The target is a DRBM domain-containing protein from Agaricomycetidae.

Target sequence: MAVLQRKNRSDALSWNESTGGPGHAPIWTCKCKIEGEVKGVGTAAHKQDARNIAAEEALKALIDSGWS

Starting nanobody binder, numbered sequentially along the chain: QVQLVESGGALVQPGGSLRLSCAASGFTISIALMRWYRQAPGKEREWVAGMIIIFSDKSYEDSVKGRFTISRDDARNTVYLQMNSLKPEDTAVYYCNVITRSNYWGQGTQVTVSS

All structures and binding effects described here are predicted by computation, and none has been measured.

## Trial 1: CDR1 positions 30 and 31

The binder receives S30->E and I31->L. S30 has no lasting contact with the target, while I31 rests against the target's helix residues L59 and I63. Predicted affinity rises, and the variant becomes the parent, the best design so far and the basis for further swaps. L31 now lies against target W67 and S68, and E30 finds no stable partner in this model. Leucine may suit the nonpolar surface near the target's C-terminus, but the two swaps cannot be credited separately.

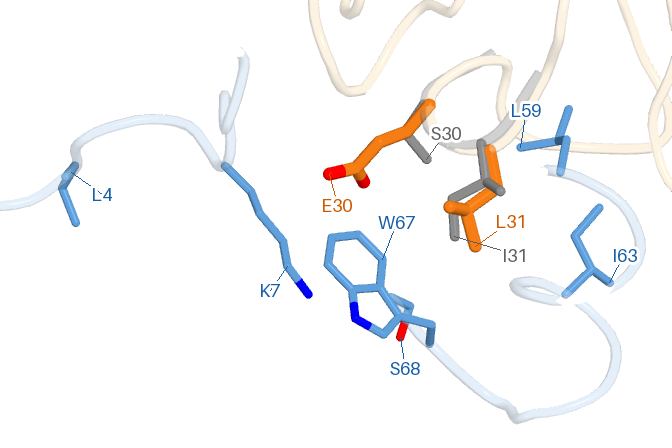
Binder I31->L and S30->E near target L59, I63, W67 and S68, with old side chains in gray, new ones in orange and target residues in blue. Only one of the repeated predictions is pictured each time, with dashes for its possible hydrogen bonds; only those that persist from model to model count as bonds in the text.

## Trial 2: CDR1 position 32

A32->S adds a hydroxyl to a binder residue that only grazes target L59. The swap is computed to be favorable and is carried forward. S32 touches L59 just as lightly, so the contacts do not explain the gain. A small polar side chain may help support the shape of CDR1.

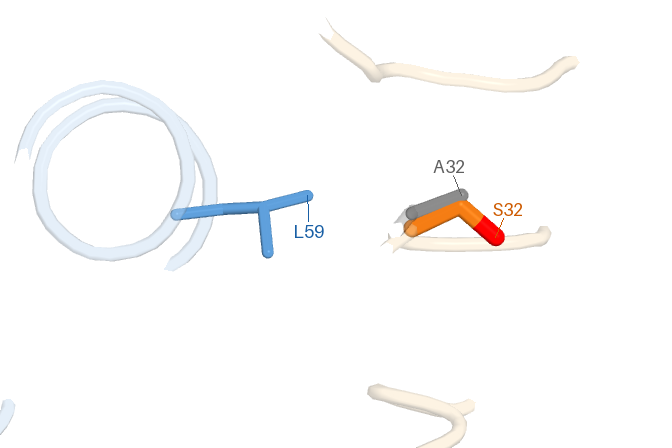
Binder A32->S beside target L59.

## Trial 3: CDR2 position 56

S56->D places a negative charge where the binder's serine makes no persistent contact with the target. Predicted affinity is essentially unchanged, and the parent stays as it is. D56 also stays clear of the target, which probably explains why the charge matters so little.

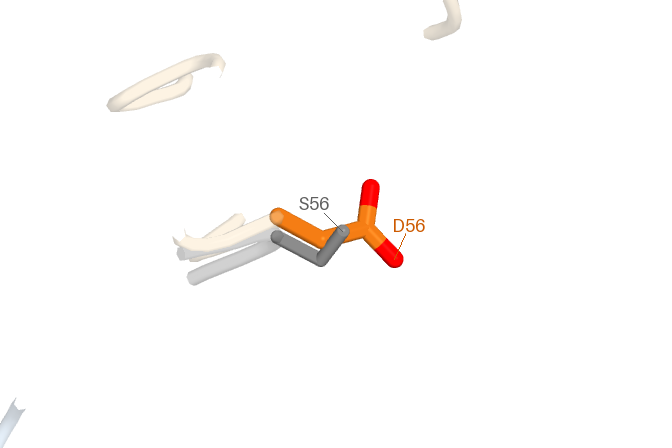
Binder S56->D, with no target residue near enough to be drawn.

## Trial 4: CDR1 positions 31 and 32

This trial pairs L31->D with S32->Y. In the current parent, L31 contacts target I63 and S68, and S32 brushes L59. The pair is computed to be strongly unfavorable and is dropped. The variant cannot be placed reliably on the target. Aspartate brings charge to a largely nonpolar patch, and tyrosine may be too bulky for position 32, so either could be responsible.

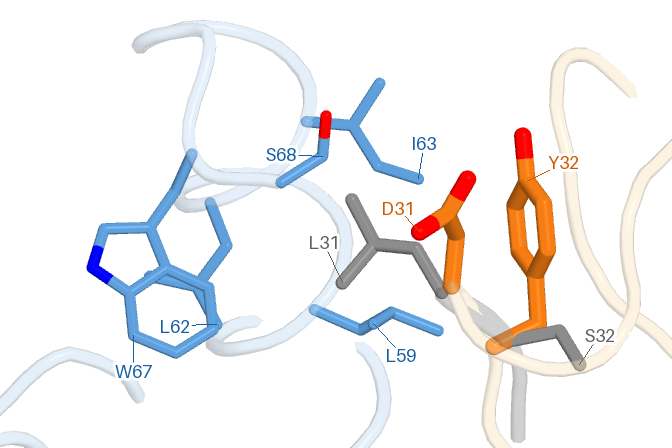
Binder L31->D and S32->Y, overlaid on the parent's pose, with target L59, I63, W67 and S68.

## Trial 5: positions 54 and 101

I54->Q in CDR2 is combined with R101->L in CDR3. Binder I54 lies against the target's loop residues R9 and W67, while R101 leans on target I63 and forms a salt bridge with D64. Predicted affinity falls sharply, and the parent is retained. No dependable model of the complex emerges. Leucine cannot keep the salt bridge, but this trial alone does not show how the two swaps share the loss.

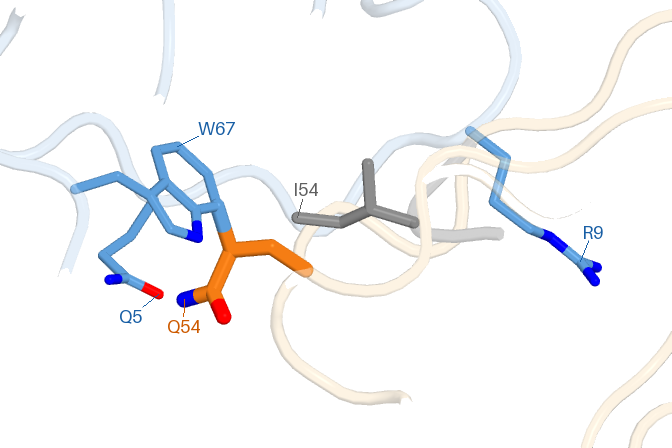
Binder I54->Q with target Q5, R9 and W67.

## Trial 6: CDR2 position 54

I54->N, made alone, replaces the binder isoleucine that contacts target R9 and W67 with a short amide. The result is computed to be unfavorable, and the swap is not kept. N54 forms a main-chain hydrogen bond with the backbone of R9, and binder R35 gains a salt bridge with target E56, but the contact with W67 disappears. Asparagine may be too short to engage the tryptophan.

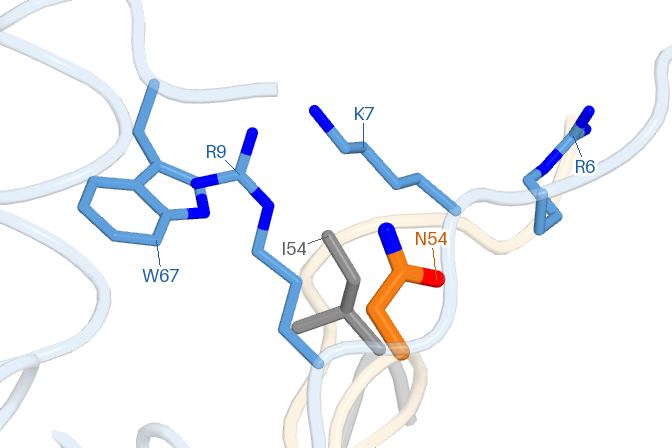
Binder I54->N with target R6, K7, R9 and W67.

## Trial 7: CDR1 positions 30 and 32

Here the swaps are E30->S and S32->G. In the model of this parent, E30 forms a salt bridge with target R9, and S32 sits at the fringe of L59. A large fall in predicted affinity follows, and neither swap is adopted. S30 loses the salt bridge without replacing it, while G32 still skims L59. The missing charge pair, a more flexible CDR1, or both could account for the fall.

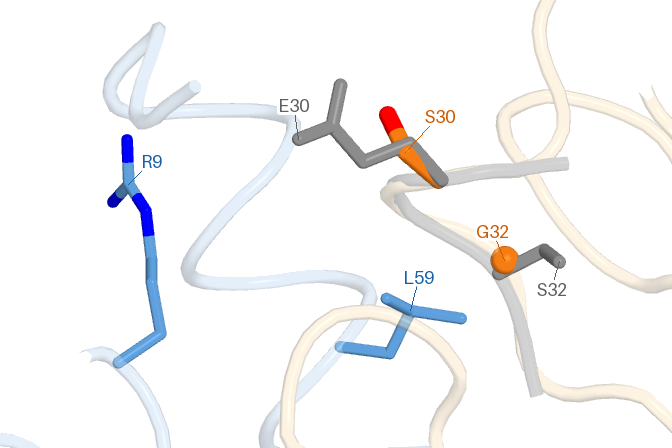
Binder E30->S and S32->G with target R9 and L59.

## Trial 8: positions 55, 100 and 101

F55->I in CDR2 accompanies T100->I and R101->G in CDR3. Binder F55 nestles among target R9, L13, I34, L62 and W67. T100 lightly touches target K60 and I63, and R101 contacts I63 and pairs with D64. The combination is computed to be highly unfavorable and is discarded. Its binding geometry is too uncertain to read contacts from. Isoleucine probably fills the mostly hydrophobic pocket less well than an aromatic ring, and glycine forfeits the salt bridge, though neither effect is isolated.

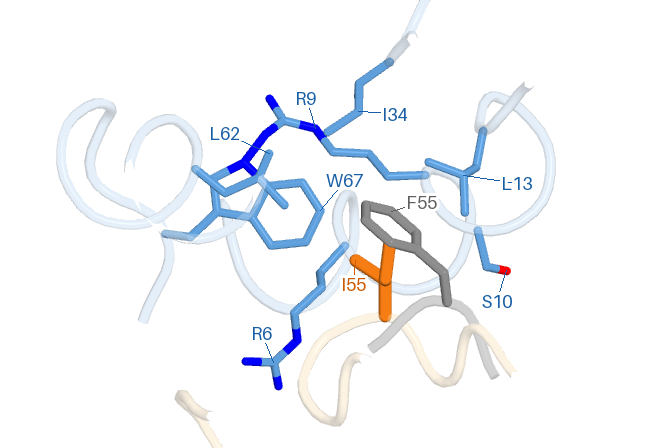
Binder F55->I with target R9, L13, I34, L62 and W67.

## Trial 9: CDR3 position 101

R101->L is now made by itself, removing the binder arginine that lies along target I63 and pairs with D64. Predicted affinity falls, so the parent keeps arginine. L101 preserves the I63 contact but loses the salt bridge, suggesting that the charge adds something nonpolar contact cannot supply. The loss is smaller than in trial 5, so I54->Q appears to have added to it in that background.

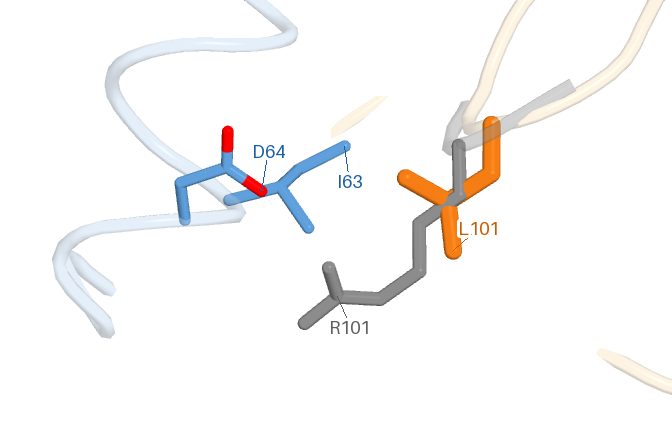
Binder R101->L with target I63 and D64.

## Trial 10: CDR1 position 32

S32->N enlarges the binder residue that makes glancing contact with target L59. This single swap is computed to be strongly unfavorable and is left behind. N32 still only grazes L59, but other contacts shift: binder L33 meets target N52, binder R35 pairs with target E56, and binder I52 reaches L59, while binder R101 loses its hold on target I63. Position 32 may have little spare room, so that a larger side chain disturbs how the loops sit.

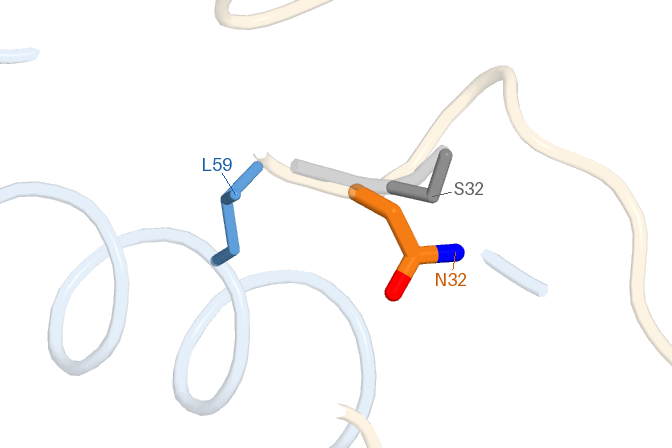
Binder S32->N beside target L59.

## Trial 11: positions 56 and 99

S56->D returns, together with I99->V in CDR3. Binder S56 is free of stable target contacts, and I99 rests on the target helix at E56 and L59. Predicted affinity rises, and this variant becomes the parent. V99 keeps both contacts and adds target K60, binder R35 forms a salt bridge with E56, and binder D56 remains unengaged.

Since S56->D alone was neutral, valine is the likelier source of the gain, perhaps by letting CDR3 settle closer to the helix. The R35 salt bridge also appeared in trials 6 and 10, so it does not ensure a predicted gain.

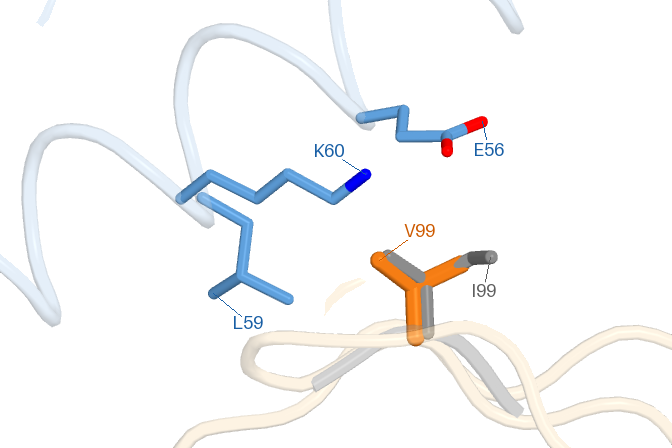
Binder I99->V with target E56, L59 and K60.

## Trial 12: CDR1 positions 31 to 33

L31->Y, S32->E and L33->I alter adjacent binder residues. L31 covers target L59, I63 and W67, S32 just reaches L59, and L33 sits against A55 and E56. Predicted affinity falls steeply, and the parent stands. No trustworthy arrangement of the complex is found. A larger residue at 32 echoes trial 10, but the added bulk at 31 or the altered branching at 33 could also spoil the fit against the helix.

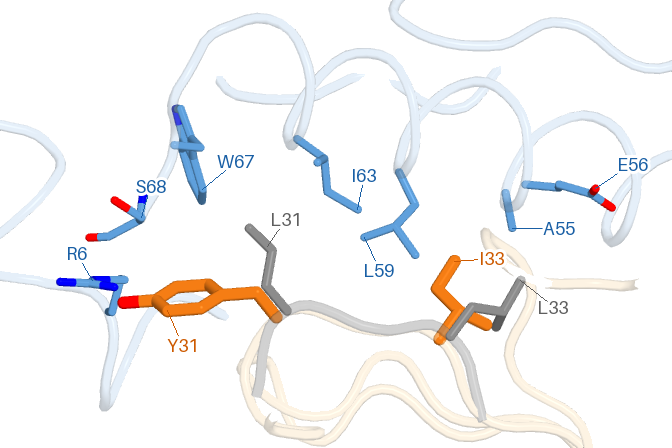
Binder L33->I and L31->Y, overlaid on the parent's pose, with target A55, E56, L59, I63 and W67.

## Trial 13: CDR2 positions 54 and 57

The binder takes I54->E and D57->L. I54 contacts target W67, while D57 lies against the target's strand residue L13 and forms a salt bridge with R51. Together the swaps are computed to be very unfavorable, and both are set aside. The variant has no well-defined position on the target. Leucine removes the partner of R51, and glutamate may be poorly accommodated beside W67, but their effects cannot be separated.

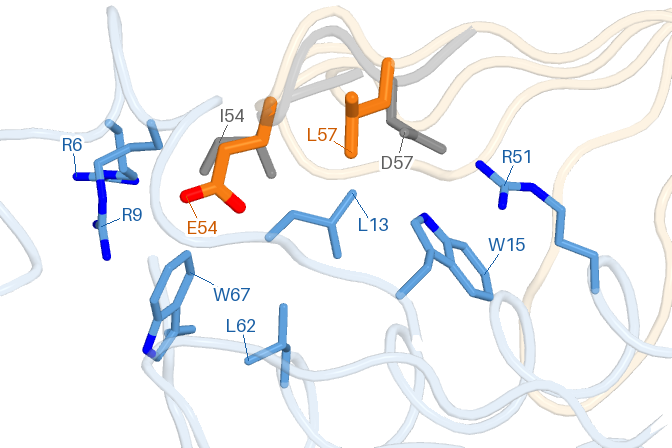
Binder D57->L and I54->E, overlaid on the parent's pose, with target L13, W15, R51 and W67.

## Trial 14: positions 35 and 55

R35->E reverses a charge in CDR1, and F55->Y adds a hydroxyl in CDR2. Binder R35 pairs with target E56, and F55 occupies the pocket formed by target R9, L13, I34, L62 and W67. There is a large fall in predicted affinity, and the parent is unchanged. The modelled complex is unreliable. E35 would be expected to repel E56, and the tyrosine hydroxyl may be hard to bury among nonpolar side chains. Either might suffice.

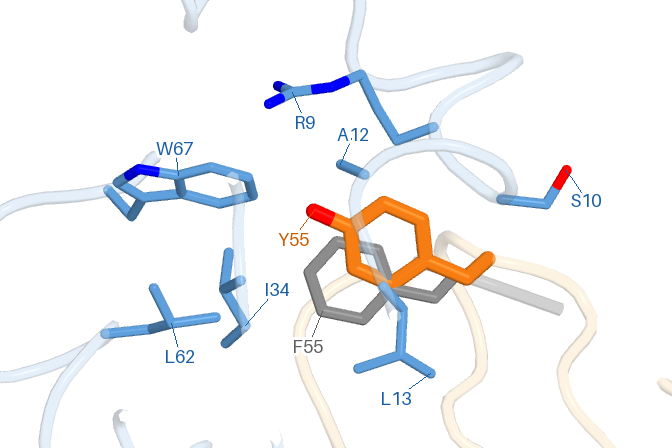
Binder F55->Y, overlaid on the parent's pose, with target R9, L13, I34, L62 and W67.

## Trial 15: positions 28, 52 and 54

T28->S in CDR1 joins I52->M and I54->Q in CDR2. Binder T28 has no regular target partner, I52 touches target A55, and I54 touches W67. The set is computed to be favorable and forms the new parent. S28 stays off the target, and M52 keeps the A55 contact. Q54 lies against target K7 and R9, makes a backbone-to-backbone hydrogen bond with R9, and hydrogen-bonds to W67.

Glutamine's extra length may let it engage W67 where asparagine did not. However, it is never tested alone and was part of the unfavorable pair in trial 5, so its value may depend on the accompanying residues.

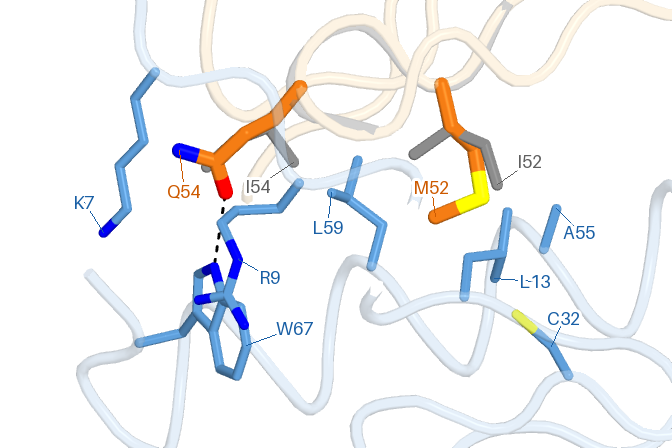
Binder I54->Q and I52->M with target K7, R9, A55 and W67.

## Trial 16: CDR2 positions 55 and 56

F55->V is paired with D56->I. Binder F55 is surrounded by target R9, A12, L13, I34, L62 and W67, whereas D56 makes only faint contact with N8 and S10. Predicted affinity falls markedly, and the swaps are not retained. The binder's placement becomes uncertain. Valine would probably leave much of the pocket empty, although isoleucine at 56 may contribute too.

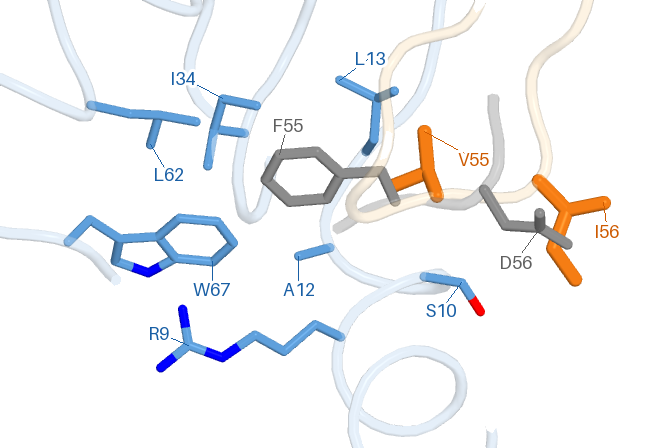
Binder F55->V and D56->I with target R9, A12, L13, I34, L62 and W67.

## Trial 17: CDR2 positions 56 and 59

D56->I is combined with S59->R. Both binder residues are peripheral, with D56 skimming target N8 and S10, and S59 skimming Q48. The pair is computed to be strongly unfavorable, leaving the parent in place. Again no reliable complex is obtained. Arginine could crowd Q48 or be repelled by target R51. D56->I is shared with trial 16, however, and may itself be harmful beside these polar residues.

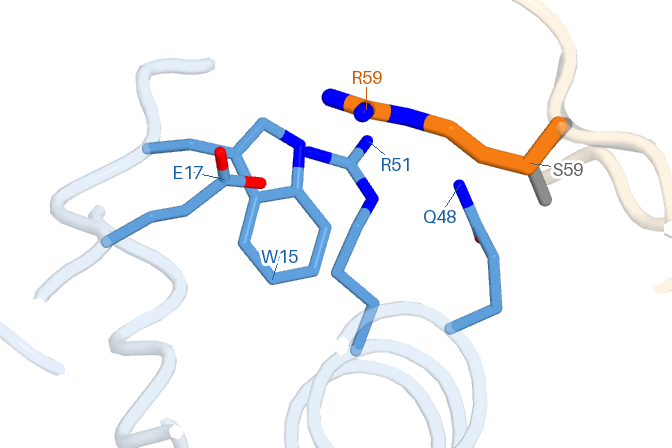
Binder S59->R, overlaid on the parent's pose, with target W15, E17, Q48 and R51.

## Final design and target preferences

The best design overall comes from trial 15 and carries T28->S, S30->E, I31->L, A32->S, I52->M, I54->Q, S56->D and I99->V. Its predicted affinity is far higher than that of the starting binder, and its interface is modelled with confidence.

Final sequence: QVQLVESGGALVQPGGSLRLSCAASGFSIELSLMRWYRQAPGKEREWVAGMMIQFDDKSYEDSVKGRFTISRDDARNTVYLQMNSLKPEDTAVYYCNVVTRSNYWGQGTQVTVSS

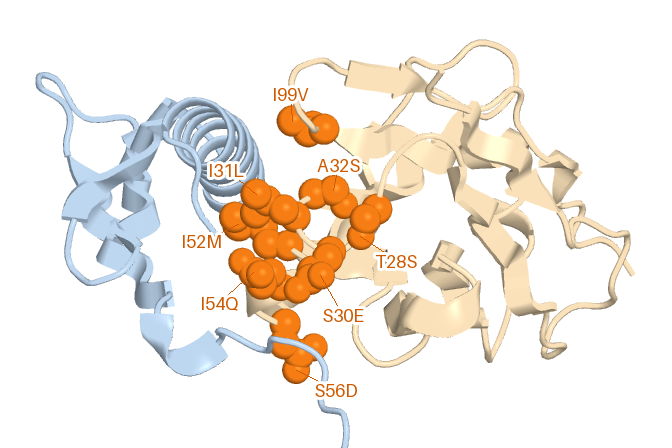
The whole final complex, with the target in pale blue, the binder in pale orange and side chains that differ from the start as orange spheres.

The predictions favor nonpolar cover for the target's helical face from A55 to I63, supplied by binder L31, L33, M52 and V99, with framework W47 against target Q48 and N52. They also favor phenylalanine at binder position 55, in the pocket lined by target L13, I34, L62 and W67. Every replacement there accompanies a large predicted loss, though always alongside other swaps.

Around this core, the models favor complementary charges: binder R101 with target D64, binder R35 with target E56, binder D57 with target R51, and framework D74 with target R6. Only the R101 pairing is probed by a single swap. Hydrogen bonds complete the interface, including binder Q54 to target R9 and W67, and binder N103 to target E56.

Position 32 is predicted to do best with serine, and position 56 accepts serine or aspartate. The predictions argue against enlarging residue 32 beyond serine, placing asparagine at 54 or removing the charge at 101. On the weaker evidence of combined swaps, they also discourage glycine at 32, charged or bulky residues at 31, isoleucine at 56, arginine at 59, and loss of the native charges at 35 and 57.